# A nanobody against a Bacteroidales demethylase

A tyrosine stands out on one helix of this Bacteroidales demethylase, offering an aromatic ring and a hydroxyl group among aliphatic neighbors. Around it, the site takes in a second helical segment, several loops and strands bearing both polar and aromatic side chains.

Target sequence, possibly a single domain of the protein: MAKVYENKKGFKVIQATRGEMICALSEYGCVGICDSCGSSNCQDGFYIAVLNRWYCSDCFHKWYARAKRYASDEYVENKNFELYKAVLGIY

Starting nanobody (VHH): EVQLLESGGGEVQPGGSLRLSCAASGFTSDIILESWYRQAPGKQREWVSTIKSRGSTHYAESVKGRFTISRDNAKNTLYLQMSSLRAEDTAVYYCAKITKEGRSLSGDIEAYWGQGTLVTVKP

Co-folded model of the target and the binder:
Amino acid sequence: MAKVYENKKGFKVIQATRGEMICALSEYGCVGICDSCGSSNCQDGFYIAVLNRWYCSDCFHKWYARAKRYASDEYVENKNFELYKAVLGIY
Amino acid sequence: EVQLLESGGGEVQPGGSLRLSCAASGFTSDIILESWYRQAPGKQREWVSTIKSRGSTHYAESVKGRFTISRDNAKNTLYLQMSSLRAEDTAVYYCAKITKEGRSLSGDIEAYWGQGTLVTVKP
């Protein structure tokens, strides 16, 4: 089940499998790939609200290691986060 | 042009009931969910309830058992039946509808909002 991912940097992140994203966003025929590496073989991953992207676990952790938060991103990050919580049924 | 218009707000005593309506027009994309949100003075907008395209309903814990979301597809209208109202339910209530185009995991999701209807529960 998709869930909010707590992290020390405070990014708005939802832990969601490829299958959970596909089911939430499509009725049929959706093809999910990692938005970073393009792989369709990854099952575990994360929706990253500040980027508005779904990354597989490996790509997420690579991004997270170097990522910094900026106050100017808060509006778009919060907007995307609330929309994807609604889509994924997280209230 | 997409339009959402809320109505049904007003003043009510604690324990009272109201039914909010959200009339919709102008949608050309598939609606994947429809929701009510509320915003009390000085607070951030908070989620209240959602009905999904297949009919399942979901509620914030604070309103569960007191509020019922429904829709009438023939009238293109979303409803929120509110009962056992409390002072903390005082807020401007907004309807929202989310559309999606495309089939990618990062595809476009659009939210459309009404202008709001005020609900005041007297102390």

Residues are numbered sequentially along each chain, not by an antibody scheme, and the tyrosine is target Y84. In the starting design, the binder's CDR3 loop made most of the contacts, including those to Y84. Binder L33 in CDR1 lay against target A86 and V87, while framework W47 and CDR2 H58 met target Y91.

Each design was compared with the reference, the best design up to that point. All structures and binding effects described here came from computation, not from measurement.

## 1. K100P

K100P ranked worse than the starting design. The CDR3 lysine had rested against target L25, and with proline the binder could not be placed reliably. Proline restricts the backbone and removes an amide hydrogen, so it may have disturbed the shape of the loop.

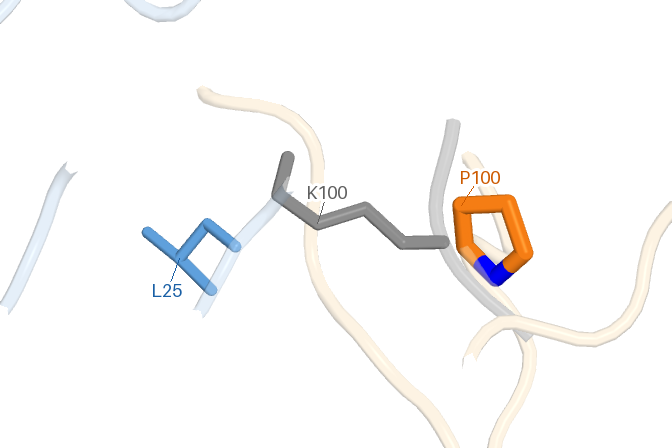
K100P is shown beside target L25, with the old side chain gray, the new one orange and the target blue. Each close-up shows one of several predicted models, with close polar atoms joined by dashes; some don't hold up in repeat predictions, and the text doesn't count them.

## 2. K52L+S106E

The pair K52L+S106E came out behind in the prediction. Binder K52 in CDR2 had only grazed target A86, V87 and G89, while S106 in CDR3 had hydrogen-bonded to target D35. No dependable structure emerged. A glutamate near D35 could be repelled, but the effects of the two changes could not be separated.

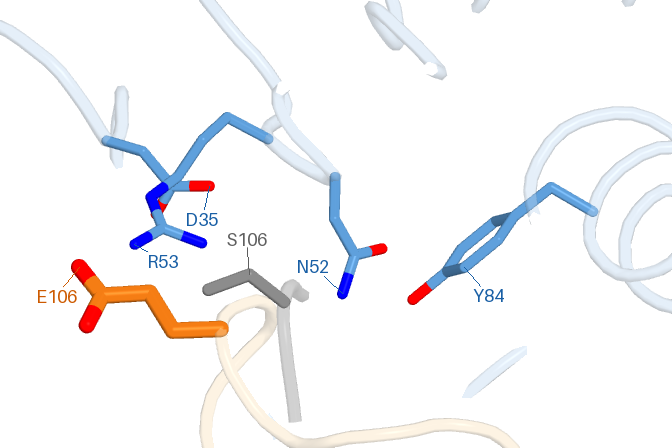
S106E is shown with target D35, N52, R53 and Y84.

## 3. K100Y

With K100Y, predicted affinity stayed about level. Tyrosine kept the lysine's contact with target L25 and also reached Y28. CDR3 gained contacts with target C30, N52 and V87, while binder L33 lost target A86. Position 100 evidently tolerated a ring, but the added contacts brought no clear advantage, and the start remained the reference.

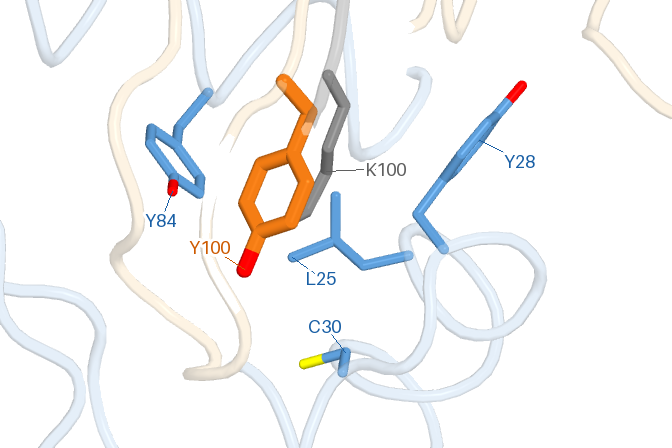
K100Y is shown with target L25, Y28, C30 and Y84.

## 4. L33W+L105I

L33W+L105I was computed to be unfavorable. Binder L33 had touched target A86 and V87, and L105 in CDR3 had nestled among target M21, I22, G32 and W54, its backbone hydrogen-bonded to Y84. The new binding geometry was uncertain. The bulk of tryptophan, the branching of isoleucine next to the backbone, or both may have spoiled the fit.

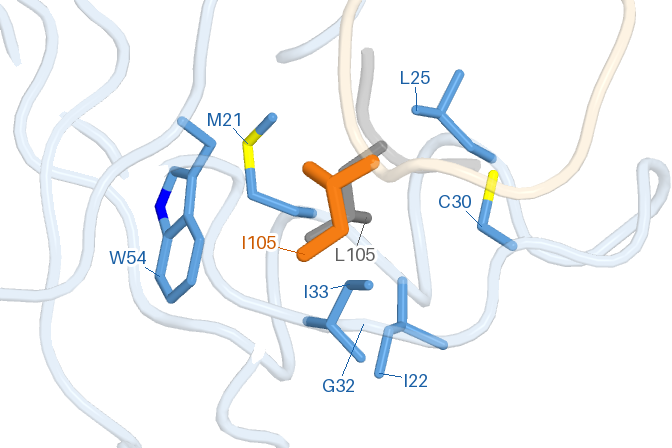
L105I is shown among target residues including M21, I22, G32 and W54.

## 5. I109L

I109L ranked far better and became the reference. In CDR3, isoleucine had leaned on target Y84, whereas leucine reached both L83 and Y84. Binder I98 also gained target V87, although binder L33 lost target A86. The two isomers are equal in size, so the benefit probably came from shape: moving the branch one carbon outward seems to have suited the nonpolar face of the helix.

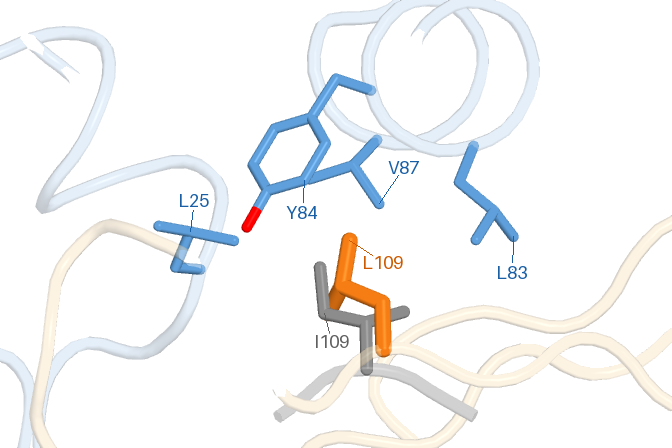
I109L is shown with target L25, L83, Y84 and V87.

## 6. S104L

Predicted affinity fell when S104L was added to the new reference. The CDR3 serine had only brushed target L25, C30 and V31, and leucine made similarly faint contact with C30, V31 and D35. The contacts offered little explanation, though a nonpolar side chain left unburied may have been a cost.

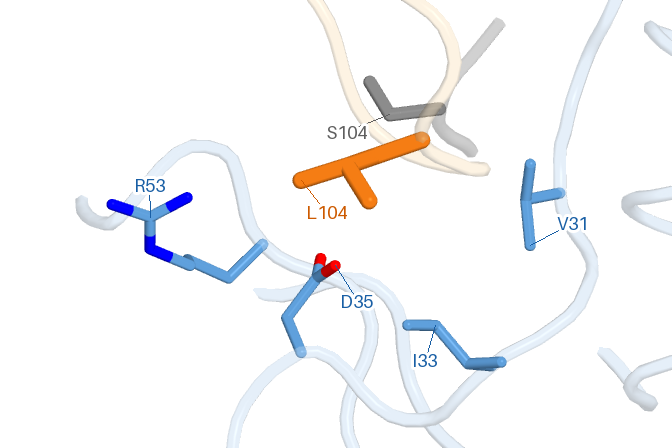
S104L is shown with target V31, I33, D35 and R53.

## 7. D30S

D30S left the ranking essentially unchanged and was not kept. The CDR1 aspartate had made no persistent contact. Serine touched target Y28, and binder S53 gained a hydrogen bond to the same tyrosine, but these additions apparently counted for little.

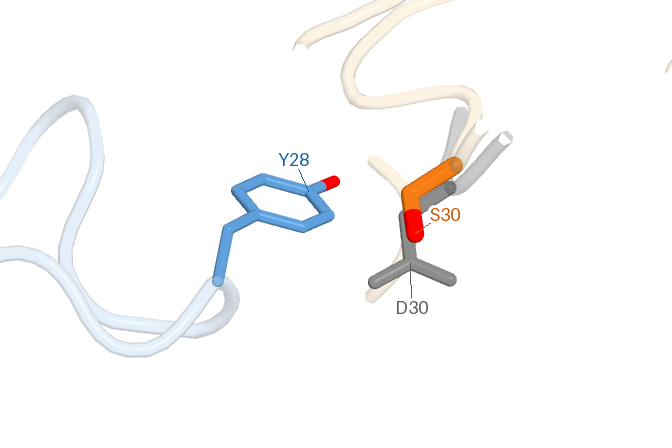
D30S is shown beside target Y28.

## 8. G107R

G107R came out far behind in the prediction. The CDR3 glycine had hydrogen-bonded through its backbone to target Y84. Arginine instead lay against target R53, bringing two positive charges together, while binder S106 gained contact with target Y47. Repulsion is a plausible cause, and the loop may also have lacked room for a long side chain here.

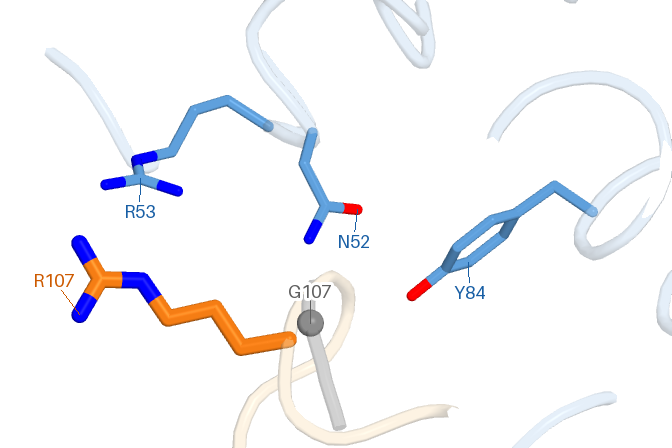
G107R is shown with target N52, R53 and Y84.

## 9. T50M

The T50M design ranked lower. In CDR2, threonine had hydrogen-bonded to target Y91, which methionine merely lay against. Elsewhere the binder gained contacts with target Y28, Y47 and A86, but its L33 lost target V87 and its L105 lost the backbone bond to target Y84. The lost interactions may have outweighed the new ones.

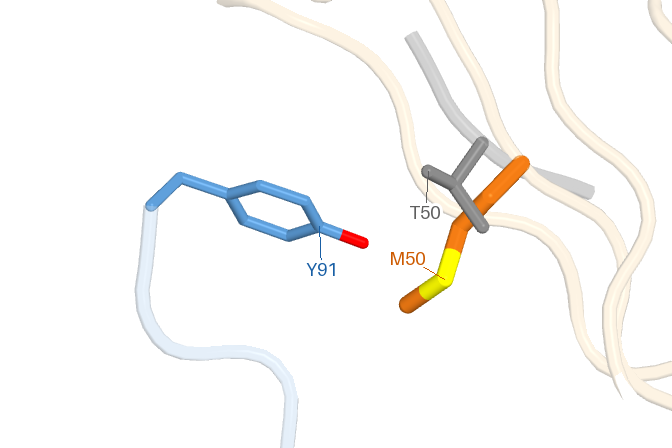
T50M is shown beside target Y91.

## 10. I98T

I98T lowered predicted affinity. Isoleucine in CDR3 had covered target L83 and V87, whereas the smaller, more polar threonine scarcely reached L83. Binder L105 also lost its backbone bond to target Y84, despite new CDR3 contacts with target Y47 and N52. This patch of helix appears to need a full-sized nonpolar partner.

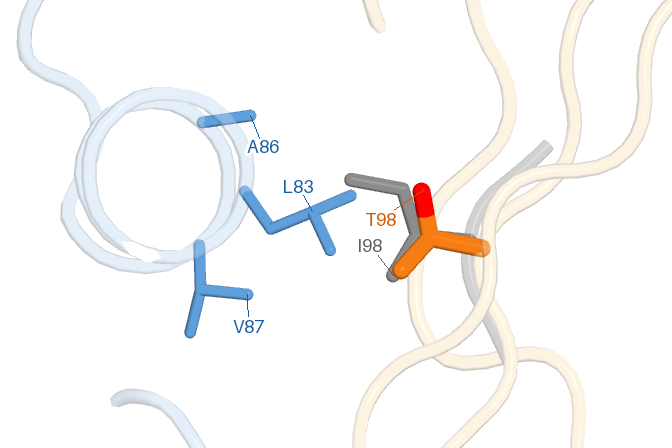
I98T is shown with target L83, A86 and V87.

## 11. K100L+S106T

K100L+S106T ranked far worse. Binder position 100 traded target L25 and C30 for Y28. At 106, threonine kept serine's contacts with target N52 and R53 and added Y47, but lost the hydrogen bond to D35. Binder R103 lost its backbone pairing with target V31, and binder L33 left target V87. Neither change was tried alone, so the loss could belong to either or both.

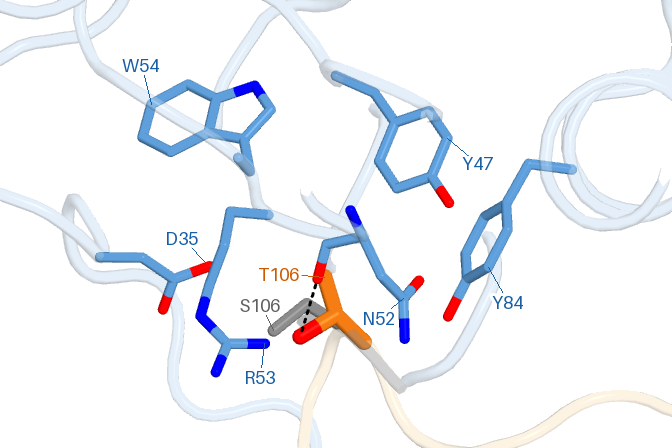
S106T is shown with target D35, Y47, N52, R53, W54 and Y84.

## 12. A111V

The change A111V was computed to be unfavorable. Alanine, late in CDR3, had lain at the fringe of target L83. Valine made fuller contact with it, and binder S53 gained a hydrogen bond to target Y28. These contacts did not explain the result.

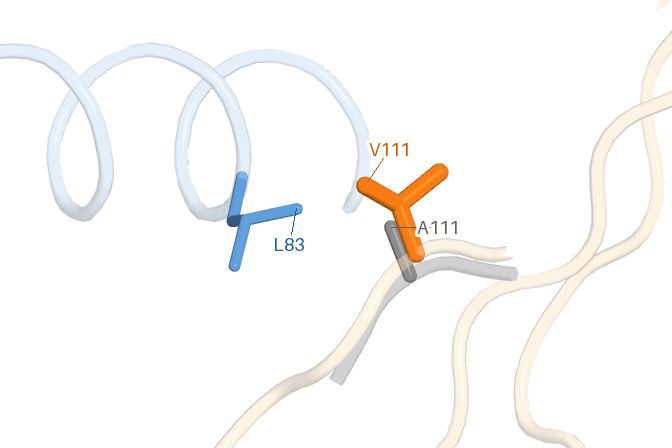
A111V is shown beside target L83.

## 13. S106D

With S106D, predicted affinity fell. The binder's serine had hydrogen-bonded to target D35 and the backbone of N52 while touching R53. Aspartate lay against N52 and R53 but made neither bond, and its negative charge sat close to D35. That repulsion probably outweighed any attraction to the arginine.

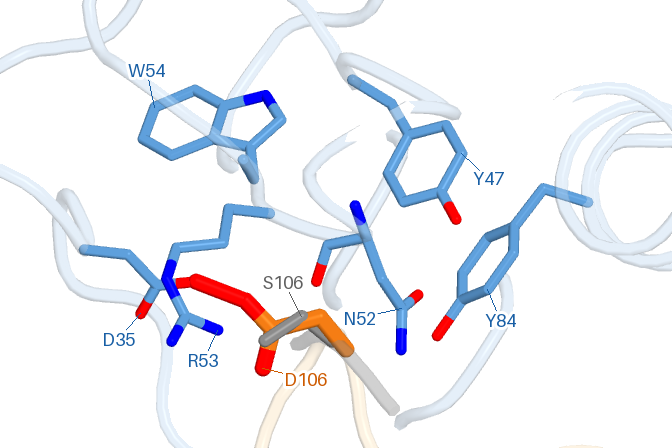
S106D is shown with target D35, Y47, N52, R53, W54 and Y84.

## 14. S106V

S106V came out far ahead in the prediction and joined I109L in the reference. Valine gave up serine's hydrogen bonds to target D35 and N52 and settled among Y47, N52, R53, W54 and Y84. Binder D108 gained a hydrogen bond to target N52, while binder K100, R103 and L105 lost contacts with target C30, V31 and W54, respectively.

The serine's bonds had made this spot look polar, yet it was lined with aromatic rings. Filling it with a compact nonpolar group was probably worth more than hydrogen bonds that water could also supply.

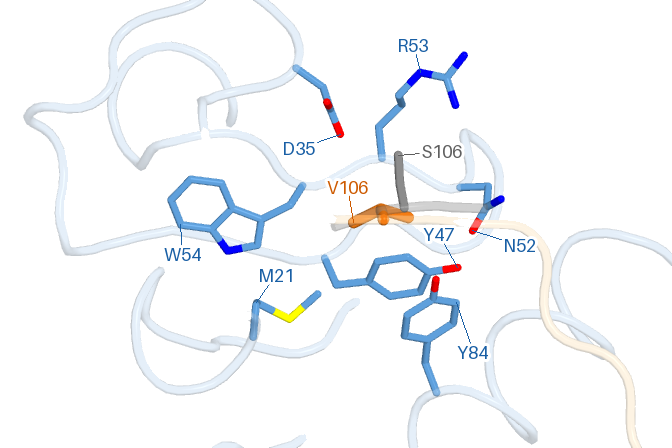
S106V is shown with target M21, D35, Y47, N52, R53, W54 and Y84.

## 15. L33F

L33F ranked lower than the updated reference. Leucine in CDR1 had touched target V87, and phenylalanine reached A86 as well, but binder T50 lost its hydrogen bond to target Y91. The larger ring may have displaced the neighboring interface, a reading consistent with the earlier design containing L33W.

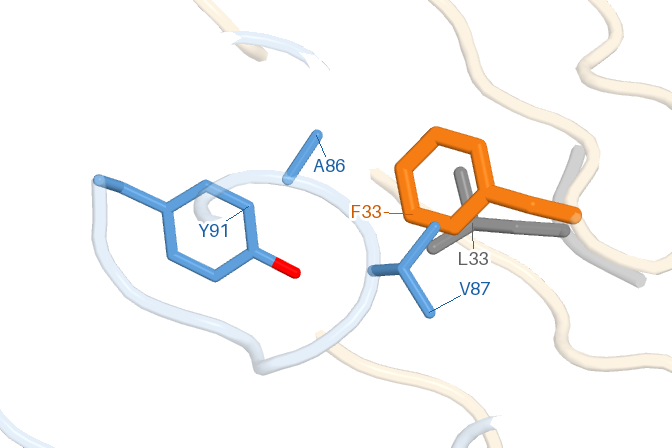
L33F is shown with target A86, V87 and Y91.

## 16. T50Y+K52R

Predicted affinity rose with T50Y+K52R, and both CDR2 changes were carried forward. Tyrosine replaced threonine's hydrogen bond to target Y91 with contact across G89 and Y91. Where lysine had only skimmed target V87, arginine hydrogen-bonded to its backbone and lay against A24. Binder L33 and L109 also gained target A86 and V87, respectively. The broad ring, the guanidinium's hydrogen bond or both could account for the gain.

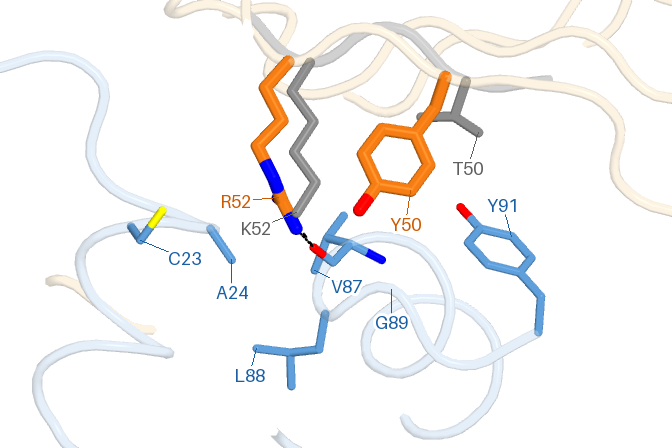
T50Y+K52R is shown with target C23, A24, V87, L88, G89 and Y91.

## 17. R52V+G107M

R52V+G107M was computed to be strongly unfavorable. Binder R52 had bridged target A24 and V87, and the backbone of binder G107 had hydrogen-bonded to target N52 and Y84. The altered complex could not be modelled with confidence. Valine cannot reproduce arginine's side-chain hydrogen bond, and methionine may have crowded CDR3, but their shares of the loss remained unknown.

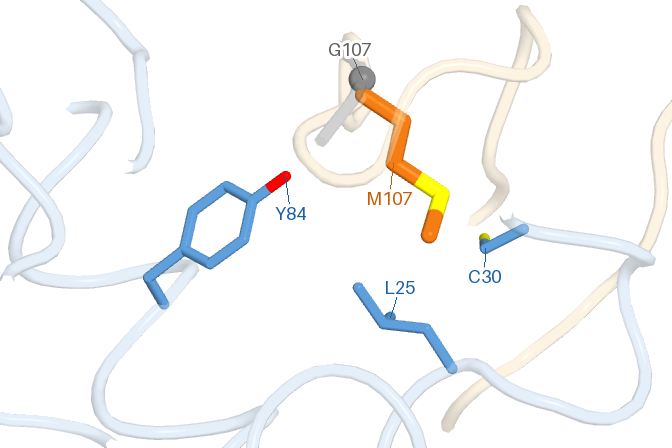
G107M is shown with target L25, C30 and Y84.

## 18. V106S

The reversal V106S ranked far worse. The binder's serine recovered its hydrogen bonds to target D35 and N52 but gave up valine's contacts with Y47, W54 and Y84. Binder L105 regained target W54 and lost L25. The preference for valine thus held with the altered CDR2, again suggesting that nonpolar contact mattered more here than hydrogen bonding.

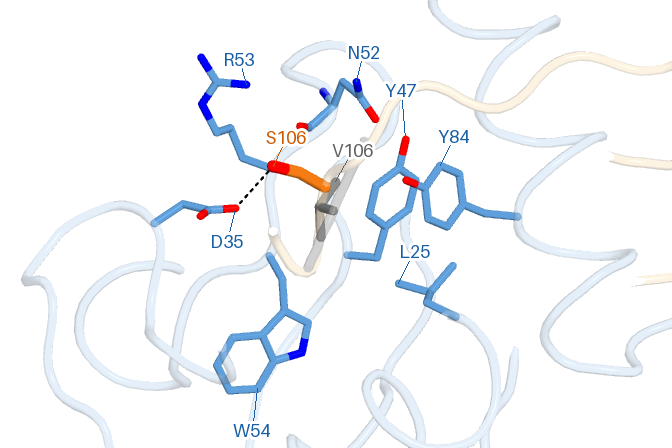
V106S is shown with target L25, D35, Y47, N52, R53, W54 and Y84.

## The final design

Design 16 was the best overall, carrying T50Y+K52R+S106V+I109L. It ranked far better than the start, and its interface was predicted with confidence.

Final sequence: EVQLLESGGGEVQPGGSLRLSCAASGFTSDIILESWYRQAPGKQREWVSYIRSRGSTHYAESVKGRFTISRDNAKNTLYLQMSSLRAEDTAVYYCAKITKEGRSLVGDLEAYWGQGTLVTVKP

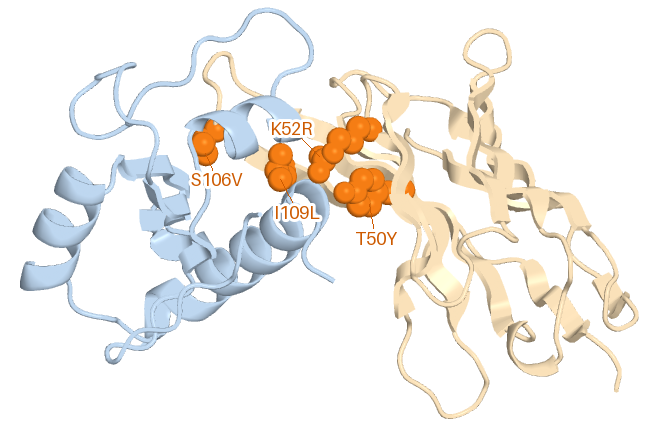
The final complex is shown with the target pale blue, the binder pale orange and the side chains that differ from the start as orange spheres.

## What this target wants from a binder

The predictions favored a CDR3 that surrounded target Y84 and its neighbors with well-fitted aliphatic side chains. The clearest preferences were valine at binder position 106, among the target's aromatic rings, and leucine at 109, along the helix. Binder I98 covered target L83 and V87, and binder L105, never varied alone, met target M21, I22, L25 and C30. Glycine was favored at 107, where the backbone bonded to target N52 and Y84.

In CDR2, the predictions favored Y50 and R52 as a pair, with Y50 joining framework W47 against target Y91. The binder accepted lysine or tyrosine at 100, and aspartate or serine at 30.

They disfavored like charges, whether an acid at binder 106 near target D35 or arginine at 107 near target R53. Proline at 100, threonine at 98 and methionine at 50 also ranked lower, as did the larger side chains tried at 33, 104 and 111. Added contact alone did not reliably raise predicted affinity, and the largest gains came from small changes in side-chain shape and polarity beside target Y84.